# Nanobody variants against a DUF4406 domain-containing protein from Longicatena caecimuris

Target sequence: MKIYIAGSVTYSCAYKIEFEDTVQRLKSLGCDVLNPVRSEVKGYKRRIDEGLKKLIQCDAIYLIRGYENSEDAKLELQYAKTVGLMIIYG

Starting nanobody, numbered sequentially along the chain: EVQLVESGGGVVQPGGSLRLSCAASGSISSILSAAWYRQAPGKQRELVALILNYGITASADSVKGRFTISRVNAKDTVYLQMNSLRPEDTALYYCYMYLRIGSRNEDYWGQGTLVTVSS

Folding the sequences together gives this model.
């Protein structure tokens, strides 16, 4: 199954470690993982459009703890709810 | 050779319940993850429920509160408990497992079991 990981793309050491641990754990369980668009992509609309293109390819969205602090992740979650994607709370 | 053996499908009235079973036959080390998918006539196959490890499960919004995935490791079996069944739940249900077999990991699909919800 293909899983989109949603959470803050704002870089911090603690968040990066939790993100990478989650990616590796899901891969070890047989999941294909798509990462969010990096925060350095210029232009909010472009970043959201590219993120949604990845999300539409997935079977589920995985919400990393603290996703509530990310506007991108909240928008992606709302999309997932609207189209009925499976939501996994991390 | 490992195979997934599905059972528990059938015809049931609206509001009824069914329990689907999916057992891995053969010698396996463990179930790494498992899922149930379904495909209704004229629709795309959709993920219904998943279990990633001993504490993480999720289900699709359309079945939330009605369907529960579980597993019994001693039996190499995964279940889907389906309650408050509705006509729109009518579909062919498929089991999926990602299995550890010795030093390797492999994915397997069941052949499907039909669930029909009608009066």
């Amino acid at each position: 199954m293909k899983i989109y990981i949603a959470g803050s793309v704002t870089y911090s050491c603690a968040y990066k470690i939790e993100f990478e641990d989650t990616v590796q754990r899901l891969k070890s369980l047989g999941c294909d993982v798509l990462n969010p668009v990096r925060s350095e992509v210029k232009g909010y609309k472009r970043r959201i459009d590219e993120g949604l293109k990845k999300l539409i390819q997935c079977d589920a969205i995985y919400l990393i703890r603290g996703y509530e602090n990310s506007e991108d992740a909240k928008l992606e979650l709302q999309y997932a709810k609207t189209v009925g994607l499976m939501i996994i709370y991390g | 050779e490992v195979q997934l053996v599905e059972s528990g499908g059938g015809v049931v009235q609206p509001g009824g319940s069914l329990r689907l079973s999916c057992a891995a036959s053969g010698s396996i080390s463990s179930i790494l993850s498992a899922a149930w998918y379904r495909q209704a006539p004229g629709k795309q196959r959709e993920l219904v429920a998943l279990i990633l490890n001993y504490g993480i499960t999720a289900s699709a919004d359309s079945v939330k509160g009605r369907f529960t995935i579980s597993r019994v490791n001693a039996k190499d079996t995964v279940y889907l408990q389906m309650n408050s069944l509705r006509p729109e739940d009518t579909a062919l249900y498929y089991c999926y497992m990602y299995l550890r077999i010795g030093s390797r990991n492999e994915d397997y699909w069941g052949q499907g079991t039909l669930v029909t919800v009608s009066s």

All structures and changes in binding described here come from computation, not measurement.

## S33->A

S33, in the nanobody's CDR1, rests against target L29 and hydrogen-bonds to its backbone. The predicted effect of S33->A is strongly unfavorable for binding. The variant cannot be placed reliably on the target, possibly because alanine lacks the hydroxyl that suits an exposed backbone group.

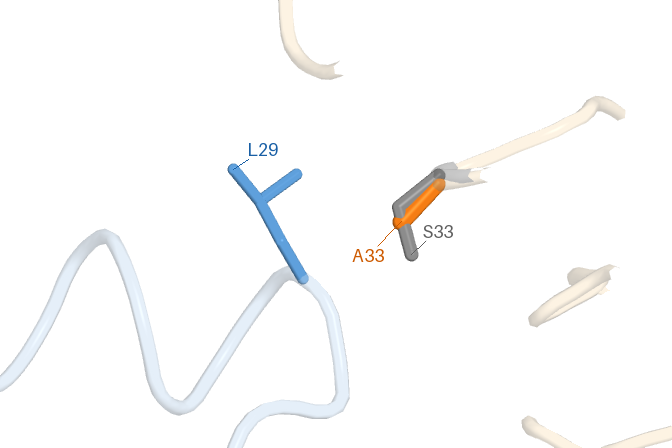
S33->A near target L29, overlaid on the parent's pose, with the old side chain gray, the new one orange and target residues blue. The close-ups each come from a single predicted structure, whose polar contacts are dashed; the text counts only contacts that most of the models share.

## S33->G

This mutation removes the same serine's side chain from beside target L29. The variant is predicted to perform far worse than the parent. Its position on the target is uncertain; glycine offers no side-chain contact and may also loosen the loop.

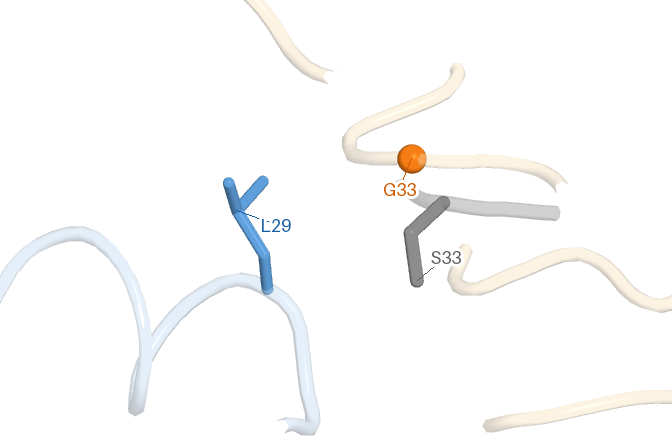
S33->G beside target L29.

## L52->F

L52, in CDR2, touches only L29 of the target. Predicted affinity after L52->F stands above that of the parent. F52 reaches target L26, L29, C31 and I88, and nanobody A58 gains a contact with target I88. The larger ring probably fills a hydrophobic patch that leucine only partly covers. This variant becomes the parent.

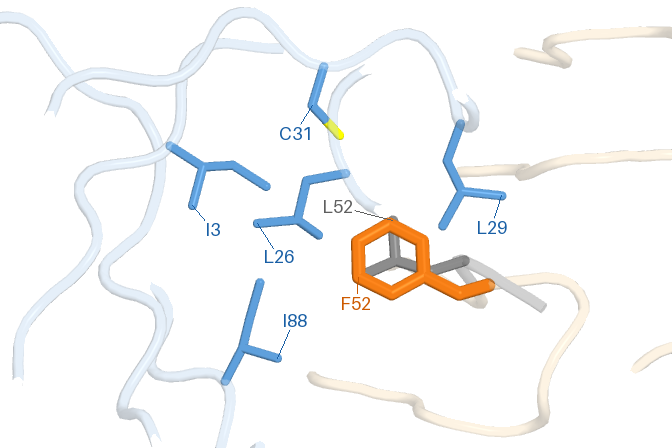
L52->F with target I3, L26, L29, C31 and I88.

## S33->N

In the new parent, S33 still hydrogen-bonds to the backbone of target L29. S33->N is computed to be highly unfavorable for binding. Asparagine also bonds to that backbone, so the contacts do not explain the loss, and a hydrogen bond alone appears insufficient.

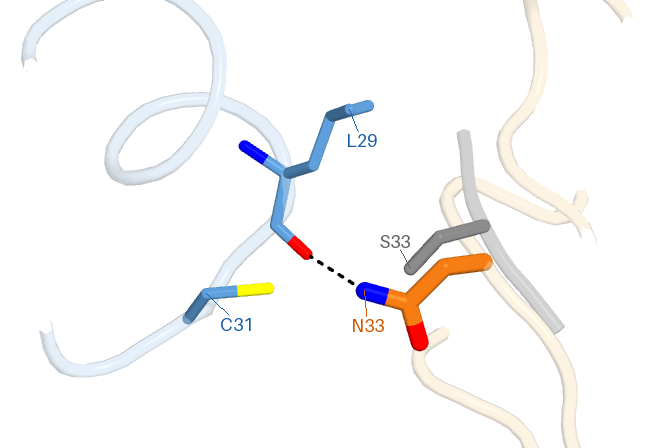
S33->N with target L29 and C31.

## I56->V

I56, in CDR2, lies against the target's last residue, G90. In the model, the I56->V variant performs on par with the parent. Valine only grazes target I88 and Y89, suggesting that the G90 contact is dispensable when a branched hydrophobic residue remains. The parent keeps I56.

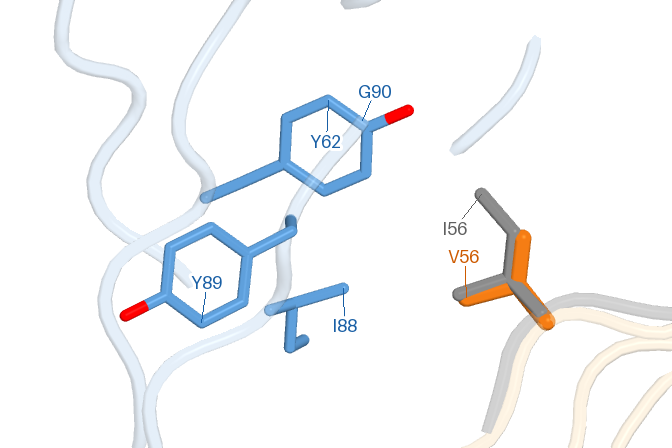
I56->V with target Y62, I88, Y89 and G90.

## Y98->F

Y98, in CDR3, covers target L29 and G30. Expected affinity after Y98->F is about level with that of the parent. Phenylalanine keeps both contacts, which suggests that the ring matters more than the hydroxyl. Y98 is retained.

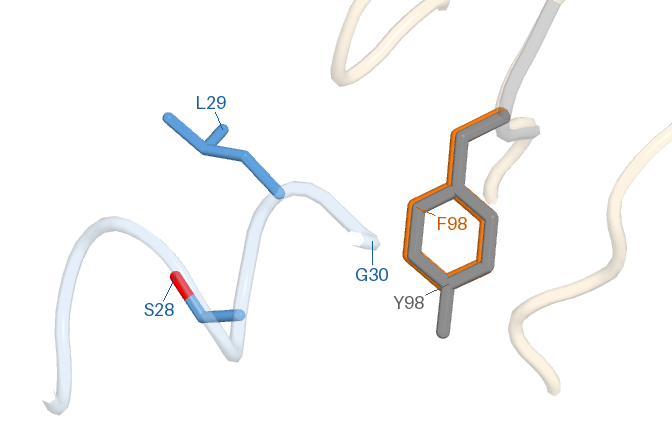
Y98->F with target S28, L29 and G30.

## L32->V and L50->F

L32, in CDR1, brushes target S28 and L29, while L50, in CDR2, sits against target M1, M86 and I88. Together, the mutations are predicted to be very unfavorable for binding. No dependable binding geometry emerges, and this variant alone cannot assign the loss to either mutation.

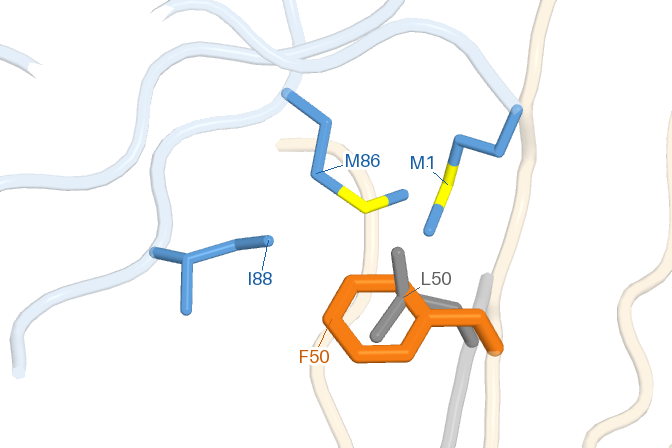
L50->F, one of the two mutations, with target M1, M86 and I88.

## L50->F

Here only L50 is replaced, at its contact with target M1, M86 and I88. The modelled variant performs much worse than the parent. F50 touches the same three residues and nanobody F52 gains target M1, but nanobody A58 loses target I88. The rigid ring may displace its neighbors. L50->F could therefore account for the preceding loss, leaving the effect of L32->V unknown.

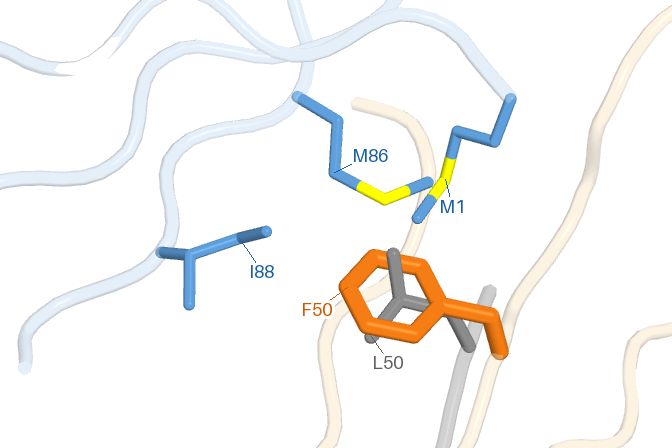
L50->F alone, with target M1, M86 and I88.

## F52->L and I56->A

In the parent, F52 contacts target L26, L29, C31 and I88, and I56 contacts target G90. Computed affinity after both mutations falls far below that of the parent. L52 retains only target L29, and A56 makes no lasting contact, although nanobody L32 and N53 now lean on target L29. Reduced hydrophobic coverage is a plausible cause, consistent with the earlier gain from L52->F, but alanine's share is unresolved.

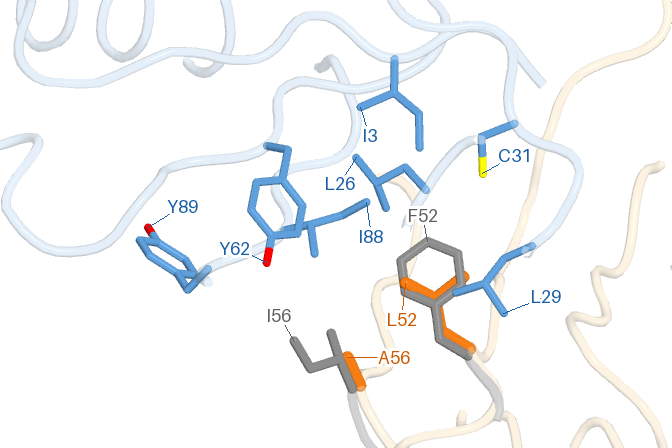
F52->L and I56->A with target I3, L26, L29, C31, Y62, I88 and Y89.

## N53->D

N53, in CDR2, has only a glancing contact with target L29. The predicted effect of N53->D is roughly neutral for binding. Aspartate remains just as peripheral, and its charge seems to gain nothing from target R25. The parent is unchanged.

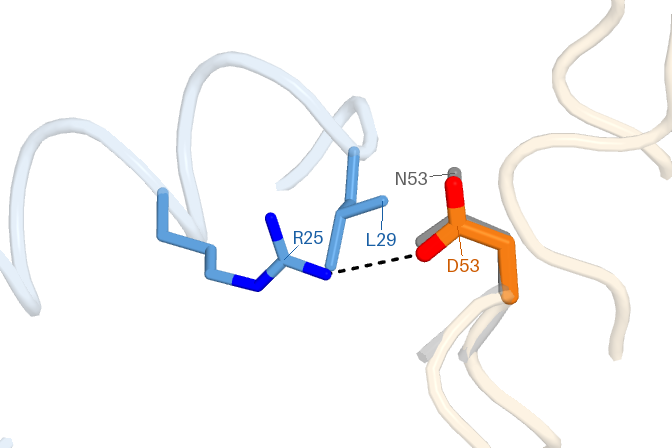
N53->D with target R25 and L29.

## L50->W and A58->W

L50 meets target M1, M86 and I88, and A58, also in CDR2, shares the last two. The double variant is expected to perform far worse than the parent. The model finds no convincing arrangement for the complex. Two indole rings probably overcrowd this stretch of target strand, though their separate effects are unknown.

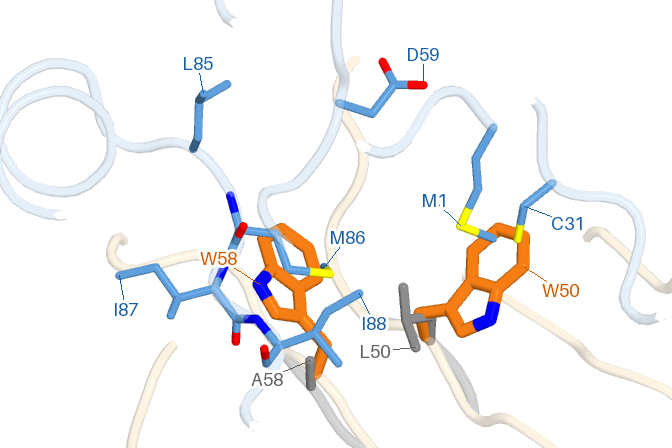
L50->W and A58->W overlaid on the parent's pose, with target M1, C31, D59 and L85 through I88.

## A58->S

The methyl group of A58 nestles against target M86 and I88. Predicted affinity after A58->S drops far below that of the parent. The variant's placement is unreliable. Serine is only a little larger, so the likelier cost is burying a hydroxyl against nonpolar side chains.

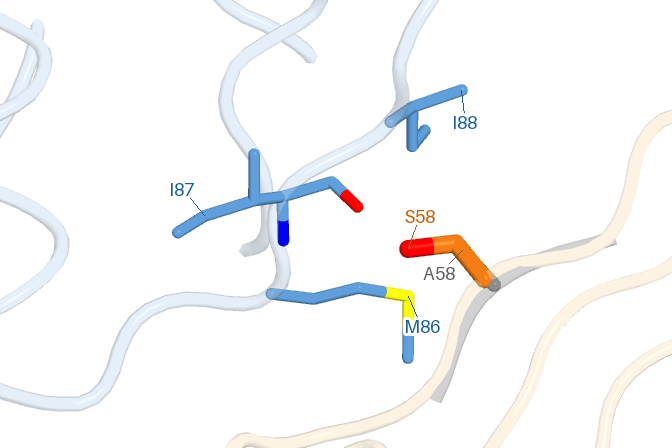
A58->S overlaid on the parent's pose, with target M86, I87 and I88.

## I56->D

This mutation puts an acidic residue where I56 touches target G90. Its computed effect on binding is strongly unfavorable, and no well-defined complex results. Since valine is tolerated, the problem may be a negative charge near hydrophobic target I88 and the end of the target chain.

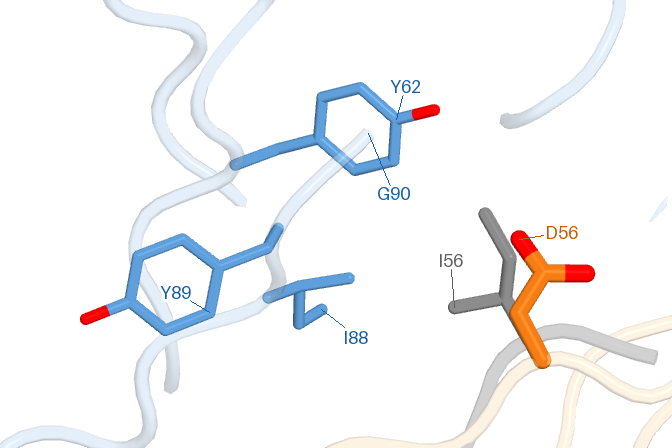
I56->D overlaid on the parent's pose, with target Y62, I88, Y89 and G90.

## F52->M and S59->I

F52 spans target L26, L29, C31 and I88, whereas nanobody S59, in CDR2, only skims target M86. This variant is predicted to outperform the parent. M52 keeps target L29 and C31 and exchanges L26 and I88 for M1. I59 remains marginal, and nanobody N53 settles against target L29. Flexible methionine may fit the patch well, but neither mutation can be credited separately. Both pass into the new parent.

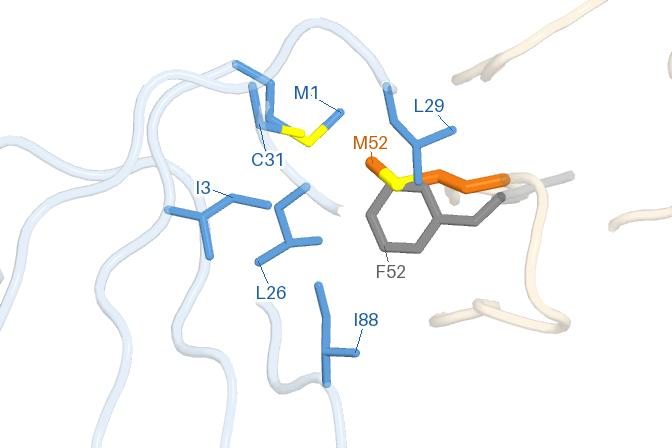
F52->M, one of the two mutations, with target M1, I3, L26, L29, C31 and I88.

## L32->M and Y54->L

L32 lightly touches target S28 and L29, and Y54, in CDR2, lies against R25 and L29 of the target helix. Modelled affinity after the two mutations stands below that of the parent. M32 stays peripheral, L54 makes no persistent contact, and nanobody N53 loses target L29. A new hydrogen bond from nanobody Y37 to target D59 does not appear to compensate. Loss of the aromatic ring is a likely cause, though it is not isolated.

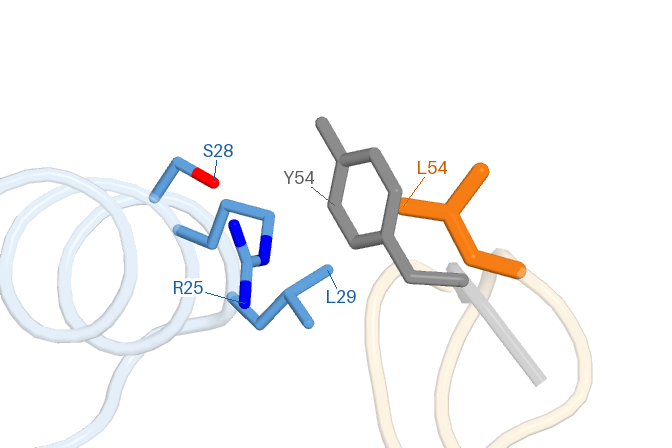
Y54->L, one of the two mutations, with target R25, S28 and L29.

## D107->H

D107, in CDR3, has no stable contact with the target. The predicted effect of D107->H is favorable for binding. H107 rests on target G30, while nanobody framework residue L47 gains target D59 and nanobody L50 loses target M86. Glycine leaves its backbone accessible, which may suit a flat ring; removing the negative charge could also help. This variant becomes the parent.

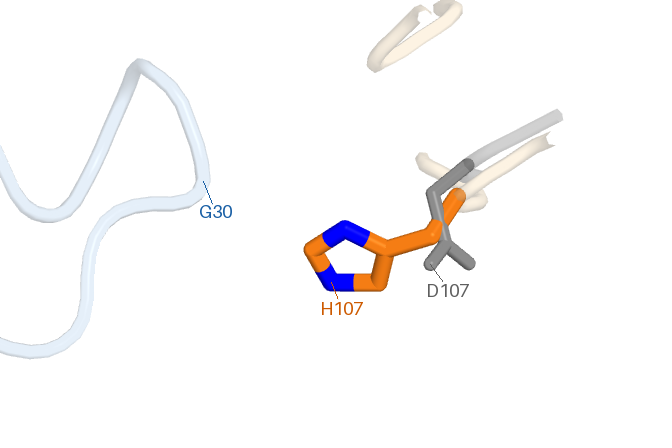
D107->H beside target G30.

## S33->W

This mutation replaces the serine that hydrogen-bonds to the backbone of target L29. In the prediction, the variant performs worse than the parent. W33 also bonds to that backbone and contacts target M1 and L29, and nanobody L32 gains target L29. However, nanobody M52 loses target M1 and C31, and nanobody L47 loses target D59. The indole seems to add contacts at its neighbors' expense, and S33 is kept.

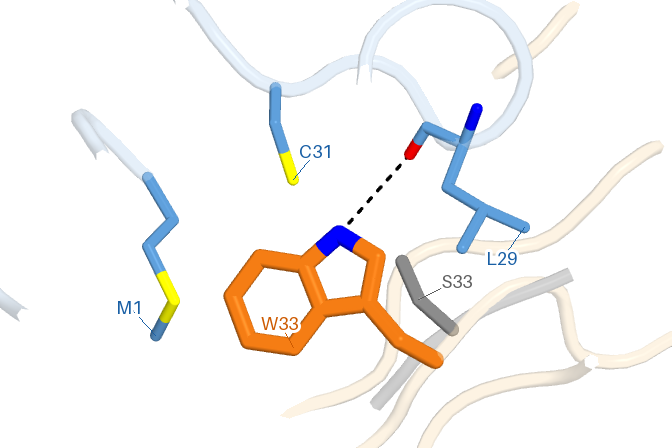
S33->W with target M1, L29 and C31.

## Final design

The best design carries L52->M (by way of phenylalanine), S59->I and D107->H. It is predicted to bind far better than the starting nanobody, and its interface is modelled with confidence.

Final sequence: EVQLVESGGGVVQPGGSLRLSCAASGSISSILSAAWYRQAPGKQRELVALIMNYGITAIADSVKGRFTISRVNAKDTVYLQMNSLRPEDTALYYCYMYLRIGSRNEHYWGQGTLVTVSS

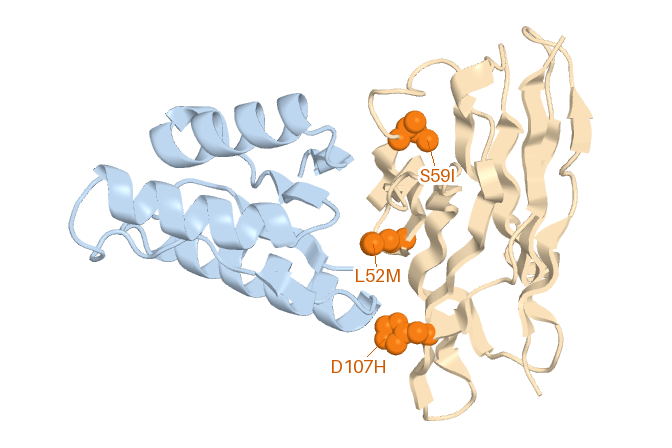
The final complex, with the target pale blue, the nanobody pale orange and side chains that differ from the start as orange spheres.

## What the predictions favor against this target

The predictions favor covering two adjoining target surfaces: the helix end and loop from R25 to C31, centered on L29, and the hydrophobic patch of M1, M86 and I88.

Around target L29, they favor serine at nanobody position 33, hydrogen-bonded to the backbone. Smaller and larger replacements all fare worse, even those that keep a hydrogen bond. Position 52 suits a hydrophobic side chain with more reach than leucine: phenylalanine, or methionine as tested alongside I59. Rings suit the rim, with tyrosine or phenylalanine at 98, histidine at 107 over target G30 and, less certainly, tyrosine at 54.

On the hydrophobic patch, the predictions favor closely fitting aliphatic residues: leucine at nanobody position 50, alanine at 58, and isoleucine or valine at 56. L47 also contacts this patch, although its importance is untested. The changes to avoid are aromatic bulk at 50, a hydroxyl at 58 and a negative charge at 56, a charge that the peripheral position 53 tolerates.